# Nanobody variants against ribonuclease P protein component 4

The target is ribonuclease P protein component 4 from Candidatus Helarchaeota archaeon.

Target sequence: MANRIIKRKKFIKKIASEQIIVLFEQAKQIFKEDPGKSQRYTDMARAISKKCKARIPGQYKIQICRHCKSYLMPGKNCRIRIRSNKKRHMTITCFNCKKSTRYYY

Starting nanobody, numbered sequentially along the chain: QVQLQESGGGLVQSGGSLRLSCAASRNISALVRVGWYRQAPGNQRELVASIFSNGYIEYVDSVKGRFTISRDIAENTVYLQMNSLNPEDTAVYYCKGDILRGNYLPEYWGKGTQVTVSS

The two are predicted to dock like this:
């Protein structure tokens, strides 16, 4: 009985993780044509992650503004800068909310 | 952790071409950024080209139009196609991968591959 519950939870997380990846890839592909649909896919992926306790992989997490949750496309709605002085860091500035996020090397 | 291995370096005449490969020990789609760097003797290691997980690409000005970075997720490999090589491109070329860990971007380096361009 407990063993079946554990296996079912692992299966649900596996499906959720696969679905999160698909949604972020779709958000990327549709962004130029329909940014609103891109944002809906991003919001769906975040909701699935929260509900199923399935982590969003880092390569996609960096594509979401930490402040306003906009899907980020460099050159369109955000800017990436890498500074090598003092403590090396990457800065991503979201143009939707005008806030910046820093990631340190 | 991530292991990166470069290949494809060698000796080439000025005006020639080389393609460098960077094979990763784990899925390259999990890296936030993969880049090529180079270091000539007596110089600091400098960025040549990089590609981000969402497909954003950057090049240093001296290689724009000559070098092309690409990745093949199925092959788990990042490439640097180097055309119109000149002696100033002579260096050890390194592959670097960045992973996001909280607010940190730990970076992993390959061992490098020598590129020598003769005049």

All structures and binding outcomes here are computational estimates, and none has been measured.

## E to F at position 58 and D to L at position 98

What happens when two acidic binder residues, E58 in CDR2 and D98 in CDR3, become hydrophobic?

Predicted binding is far weaker, and the starting nanobody remains the working design. D98 lies against the target's Y105 and hydrogen bonds to it, while E58 has no consistent partner. A leucine side chain cannot make that bond, which may contribute, but the variant cannot be placed reliably on the target and neither replacement is tested alone.

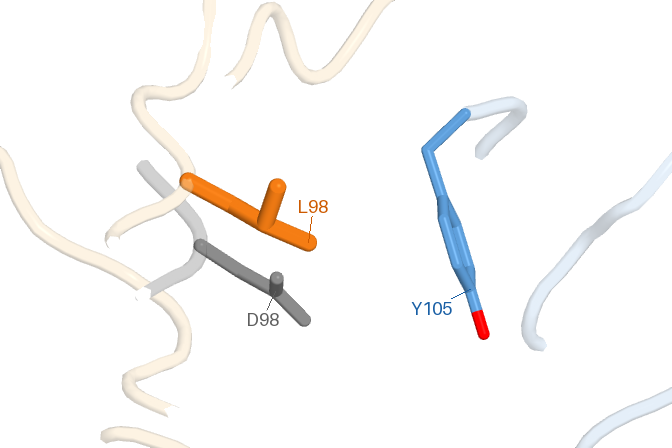
D to L at position 98 beside target Y105, with the old side chain gray, the new one orange and the target residue blue. Only one of the repeated predictions is pictured each time, with dashes for its possible hydrogen bonds; only those that persist from model to model count as bonds in the text.

## F to Q at position 52

How does polar glutamine fare in place of this CDR2 aromatic ring?

The variant is a poorer predicted binder, so F52 stays. Its ring rests on target I80 and M90, whereas glutamine only grazes I80. Binder V32 gains contact with target Q59, but this apparently does not make up for uncovering a hydrophobic patch.

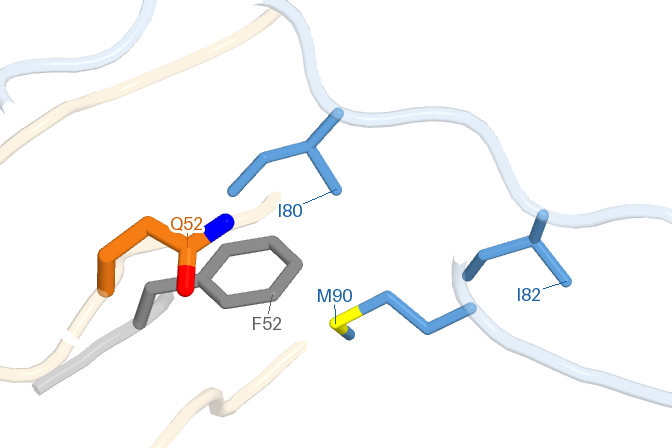
F to Q at position 52, with target I80, I82 and M90.

## S to G at position 29 and N to S at position 103

What comes of shrinking one residue in CDR1 and another in CDR3?

The pair is predicted to be tolerated, with little change, and is not carried forward. Position 29 hydrogen bonds to target Q59 through its backbone, so glycine does the same job. S103, like N103, hydrogen bonds to target R66 and pairs its backbone with that of target Y104.

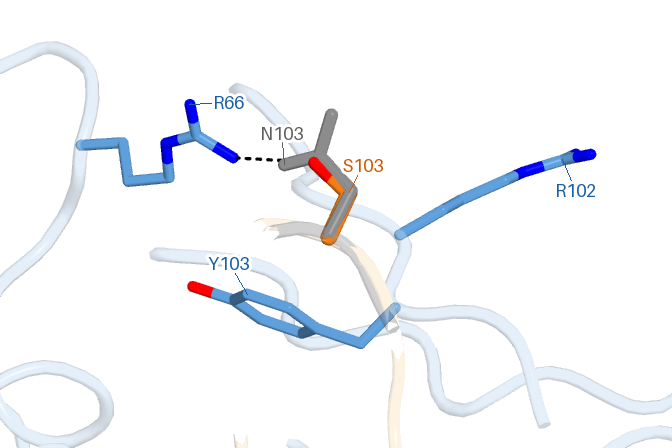
N to S at position 103, with target R66, R102 and Y103.

## N to H at position 103

Does a bulkier ring at this CDR3 position make a difference?

Computed binding stays about level, and the working design keeps N103. Histidine leans against target R66 instead of hydrogen bonding to it. The backbone bond to target Y104 survives, which may explain why this position accepts side chains of different shapes.

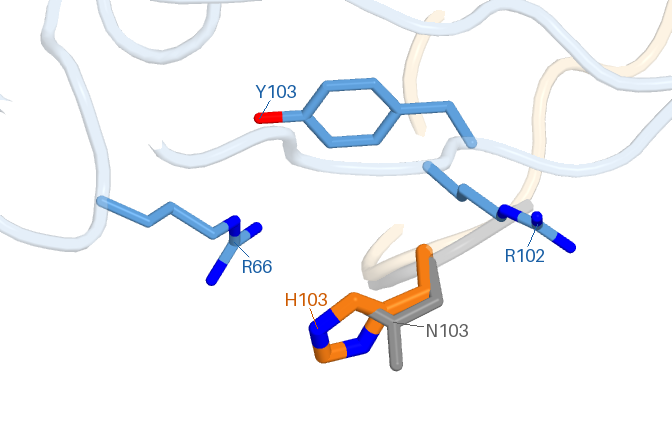
N to H at position 103, near target R66, R102 and Y103.

## K to R at position 96

What follows from exchanging one positive side chain for another in CDR3?

Computed binding goes down, and K96 is retained. Both residues sit close to the target's positively charged R88. Arginine also touches and hydrogen bonds to target Y105, yet the like charges remain neighbours. The larger group may suit that spot less well, though the contacts alone do not explain the decline.

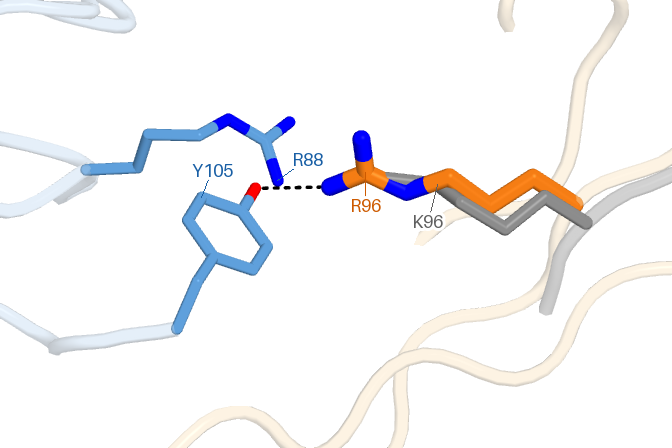
K to R at position 96, with target R88 and Y105.

## N to Q at position 54 and N to D at position 103

How does the binder respond to a longer amide in CDR2 together with a negative charge in CDR3?

Predicted binding is stronger, and both replacements enter the working design. N54 rests against target Q63. The longer Q54 keeps that contact, reaches target M73 and P74, and hydrogen bonds to the backbone of target L72.

D103 turns the hydrogen bond with target R66 into a salt bridge and preserves the backbone pairing with target Y104. Elsewhere, binder S53 stops packing against target Q59, and binder G102 loses its backbone bond to R66. Longer reach and complementary charge are both plausible benefits, but their shares cannot be separated.

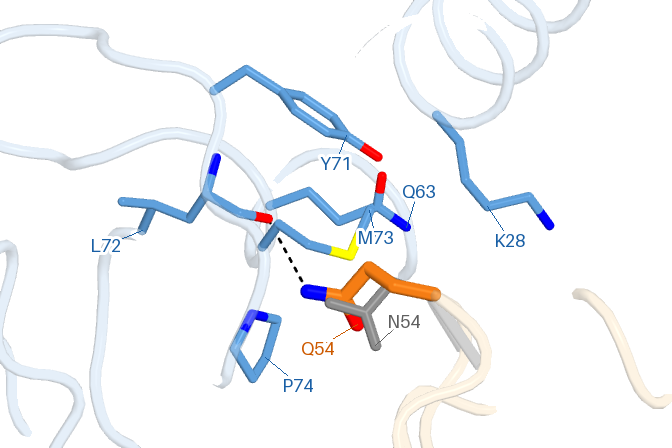
N to Q at position 54, with target residues including Q63, L72, M73 and P74.

## G to L at position 102

What is the effect of giving this CDR3 glycine a large side chain?

The replacement is predicted to be severely damaging and is dropped. G102 only brushes target R66 and Y103, but with leucine no dependable bound arrangement emerges. The loop may need glycine's small size or its unusual backbone freedom.

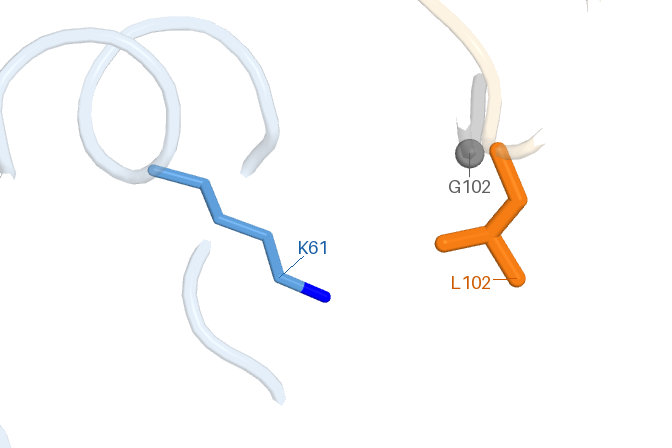
G to L at position 102 near target K61, with the variant laid onto the earlier design's pose.

## Q to I at position 54 and D to M at position 98

What happens when hydrogen-bonding residues in CDR2 and CDR3 both turn nonpolar?

This variant is far inferior by the score, so Q54 and D98 stay. I54 touches target Q63, P74 and I80 but gives up M73 and the bond to the L72 backbone. M98 still lies against target Y105, without the hydrogen bond.

Neighbours adjust too: binder F52 moves from target I80 to I82, binder S53 loses its bond to target Q63, and binder Y56 leaves target P74, while CDR1 gains some packing. Lost hydrogen bonds are a likely cost, though neither replacement can be singled out.

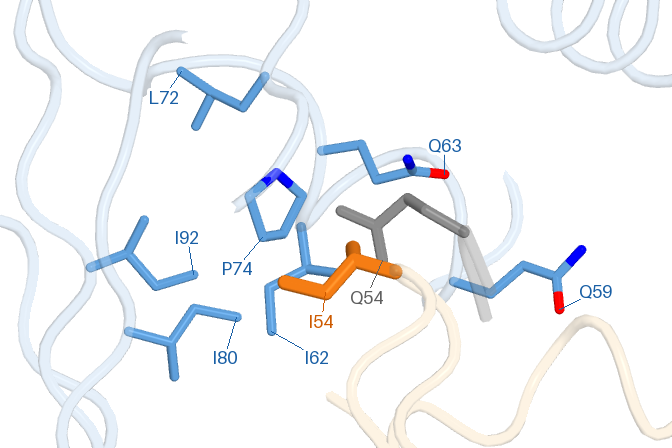
Q to I at position 54, with target residues including Q63, L72, P74 and I80.

## A to S at position 30

Does adding a hydroxyl at this CDR1 position matter?

Predicted binding is essentially unchanged, and A30 is kept. Alanine and serine both make only glancing contact with target Q59, so the hydroxyl appears to find no useful partner.

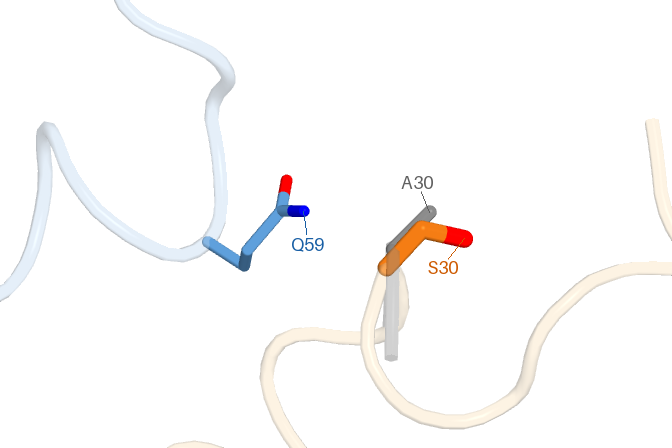
A to S at position 30, beside target Q59.

## S to T at position 53

What does an extra methyl group do at this CDR2 position?

It makes a better predicted binder, and T53 joins the working design. Serine hydrogen bonds to target Q63 and to the backbone of target Q59, while threonine trades those bonds for packing against Q59. Next door, binder Q54 gains a hydrogen bond to target Y71 and loses contact with P74. The branched side chain may settle the loop in a more favorable position, so some of the benefit could come through its neighbour.

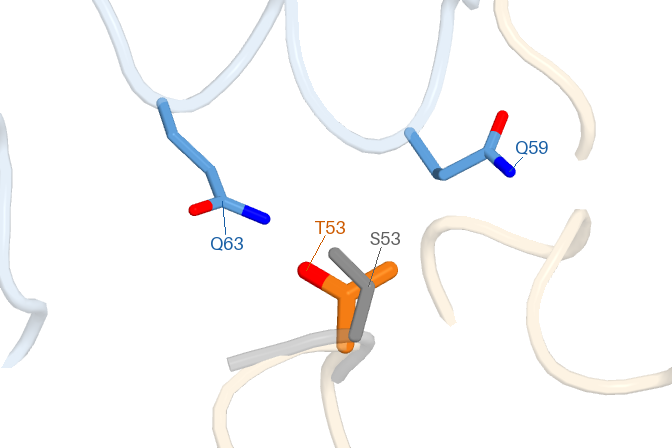
S to T at position 53, with target Q59 and Q63.

## L to I at position 100

How does the design fare when this CDR3 side chain keeps its size but moves its branch?

Predicted binding is weaker, so L100 remains. Both isomers sit against target G58, I62 and Y103, although binder T53 loses its contact with target Q59 in the variant. Branching nearer the backbone may subtly alter the fit, but the unchanged local partners offer no clear explanation.

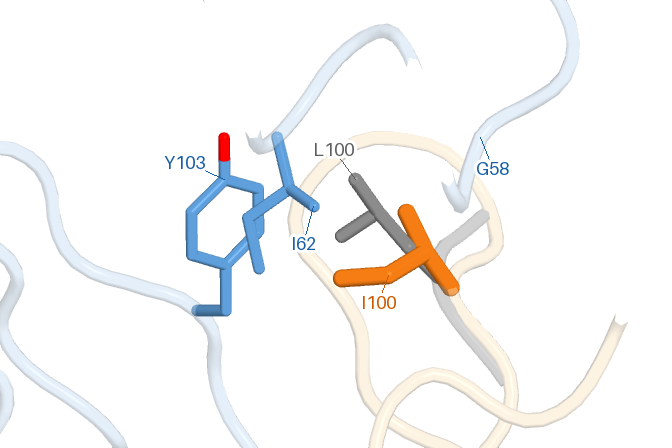
L to I at position 100, with target G58, I62 and Y103.

## D to E at position 98

What comes of lengthening this acidic CDR3 residue by one carbon?

The replacement is predicted to be tolerated, without a clear gain, and D98 stays. Glutamate preserves both the packing and the hydrogen bond with target Y105. This suggests that a hydrogen-bonding group matters more than exact length, although the earlier nonpolar replacements here each came with a second change.

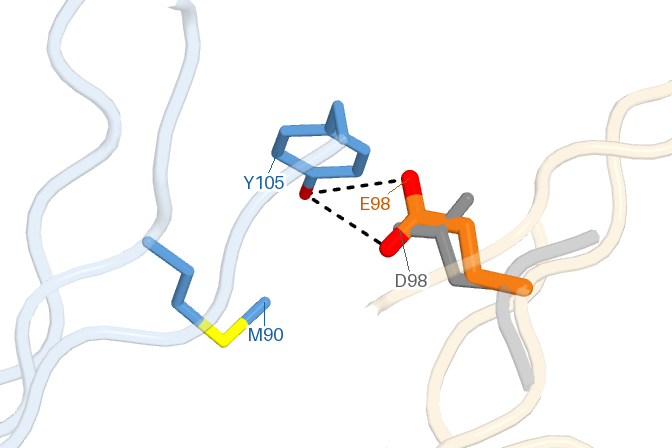
D to E at position 98, with target M90 and Y105.

## Q to M at position 54

How does a nonpolar chain of similar length compare with the CDR2 glutamine?

Computed binding goes down sharply, and Q54 is retained. Glutamine touches target Q63 and M73 and hydrogen bonds to Y71 and the L72 backbone. Methionine loses those bonds and lies among target I62, Q63, P74, I80 and I92.

The whole binder shifts: its F52 leaves target I80, its Y56 leaves target P74, and its R33 moves from target I82 to Y105. The amide probably helps hold CDR2 in place in a way that hydrophobic contact cannot, which also fits the isoleucine variant.

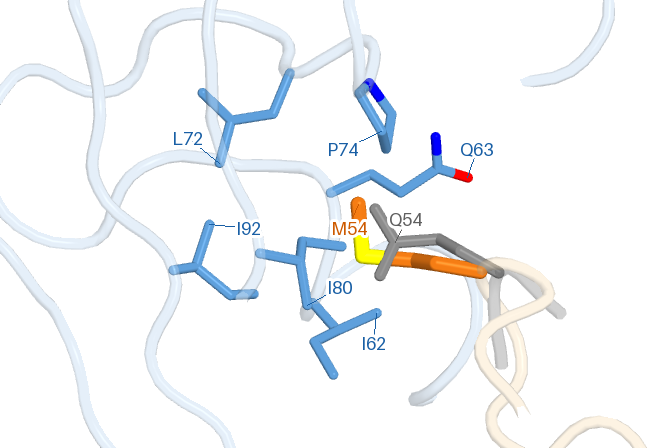
Q to M at position 54 among target I62, Q63, L72, P74, I80 and I92, with the old binder laid onto the new pose.

## T to L at position 53 and L to M at position 105

What results from a larger residue in CDR2 combined with a more flexible one in CDR3?

The variant is inferior by the score, and neither replacement is kept. L53 still meets target Q59. M105 retains leucine's contacts with target M90, Y103 and Y105, along with the backbone bond to target Y104. The binder's own Y104 slides from target Y104 to Y105, and its S29 gains a backbone bond to target Q59. These small differences do not reveal which replacement is responsible.

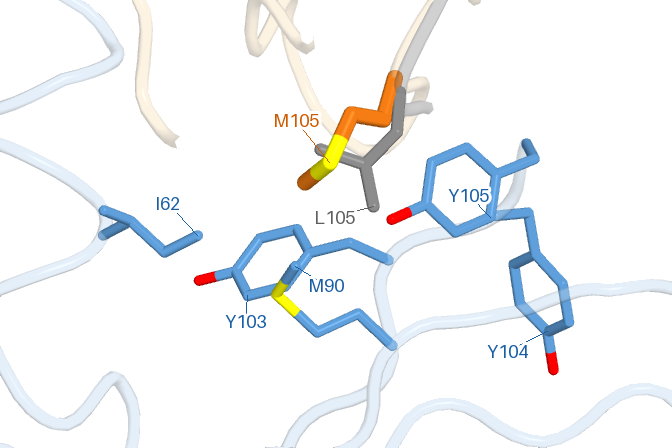
L to M at position 105, with target I62, M90, Y103, Y104 and Y105.

## F to H at position 52 and L to K at position 105

What if hydrophobic residues in CDR2 and CDR3 give way to a polar ring and a positive charge?

The result is a much poorer predicted binder, leaving the working design as it is. F52 covers target I80 and M90, and L105 nestles against target M90, Y103 and Y105. The variant has no trustworthy placement, so its contacts are unknown. Burying polar or charged groups on this surface is probably costly, in line with the glutamine result at position 52.

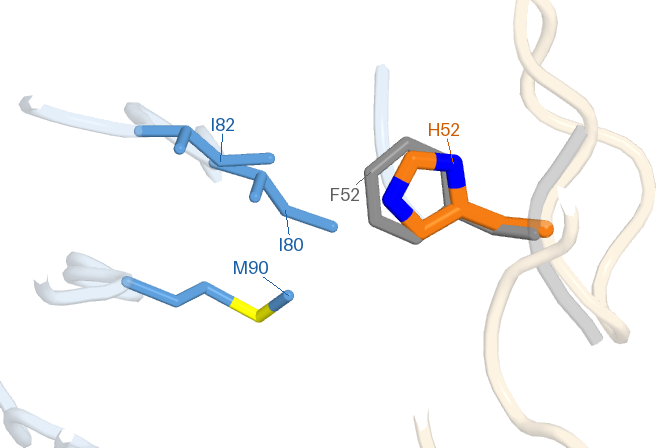
F to H at position 52 near target I80, I82 and M90, with the variant laid onto the earlier design's pose.

## A to Y at position 30

What does a large aromatic side chain do at this CDR1 position?

Computed binding hardly moves, and A30 stays. Tyrosine, like alanine and serine, merely skims target Q59, suggesting that this position lies at the edge of the interface with room to spare.

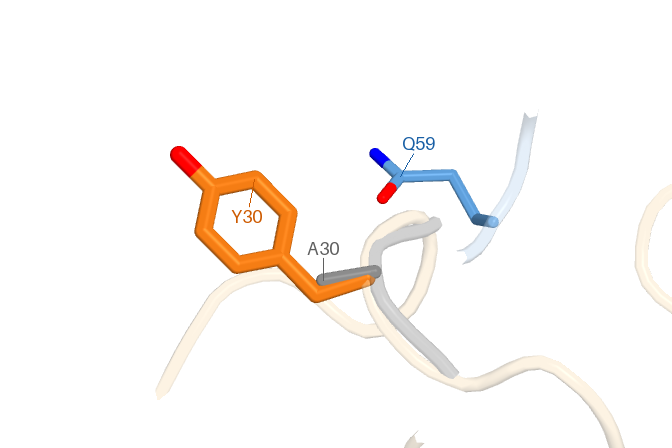
A to Y at position 30, beside target Q59.

## The resulting design

The best design overall carries S to T at position 53, N to Q at position 54 and N to D at position 103. Its predicted binding is far stronger than that of the starting nanobody, and its interface is modelled with confidence.

Final sequence: QVQLQESGGGLVQSGGSLRLSCAASRNISALVRVGWYRQAPGNQRELVASIFTQGYIEYVDSVKGRFTISRDIAENTVYLQMNSLNPEDTAVYYCKGDILRGDYLPEYWGKGTQVTVSS

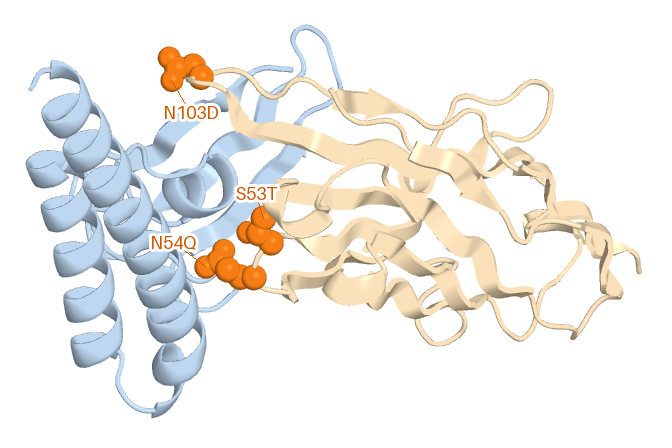
The whole final complex, with the target pale blue, the binder pale orange and the side chains that differ from the start as orange spheres.

## What this target wants from a binder

The predictions favor an interface carried by CDR2 and CDR3. In CDR2, they prefer a hydrophobic ring at position 52 over target I80 and M90, threonine at 53 against target Q59, and a long amide at 54 that hydrogen bonds to target Y71 and the L72 backbone.

In CDR3, they favor an acidic hydrogen-bonding residue at 98 for target Y105, leucine at 100 against target G58, I62 and Y103, and glycine at 102. Binder positions 103 and 105 pair their backbones with target Y104. Position 103 accepts several polar residues, with aspartate complementing target R66 in the best design, while leucine suits the nonpolar surroundings of 105.

The predictions argue against polar residues at binder position 52, nonpolar ones at 54, arginine at 96, isoleucine at 100 and bulk at 102. Nonpolar residues at 98, leucine at 53 and methionine or lysine at 105 are also suspect, though seen only in paired replacements. Position 30 tolerates both small and large side chains, with no predicted gain from those tried.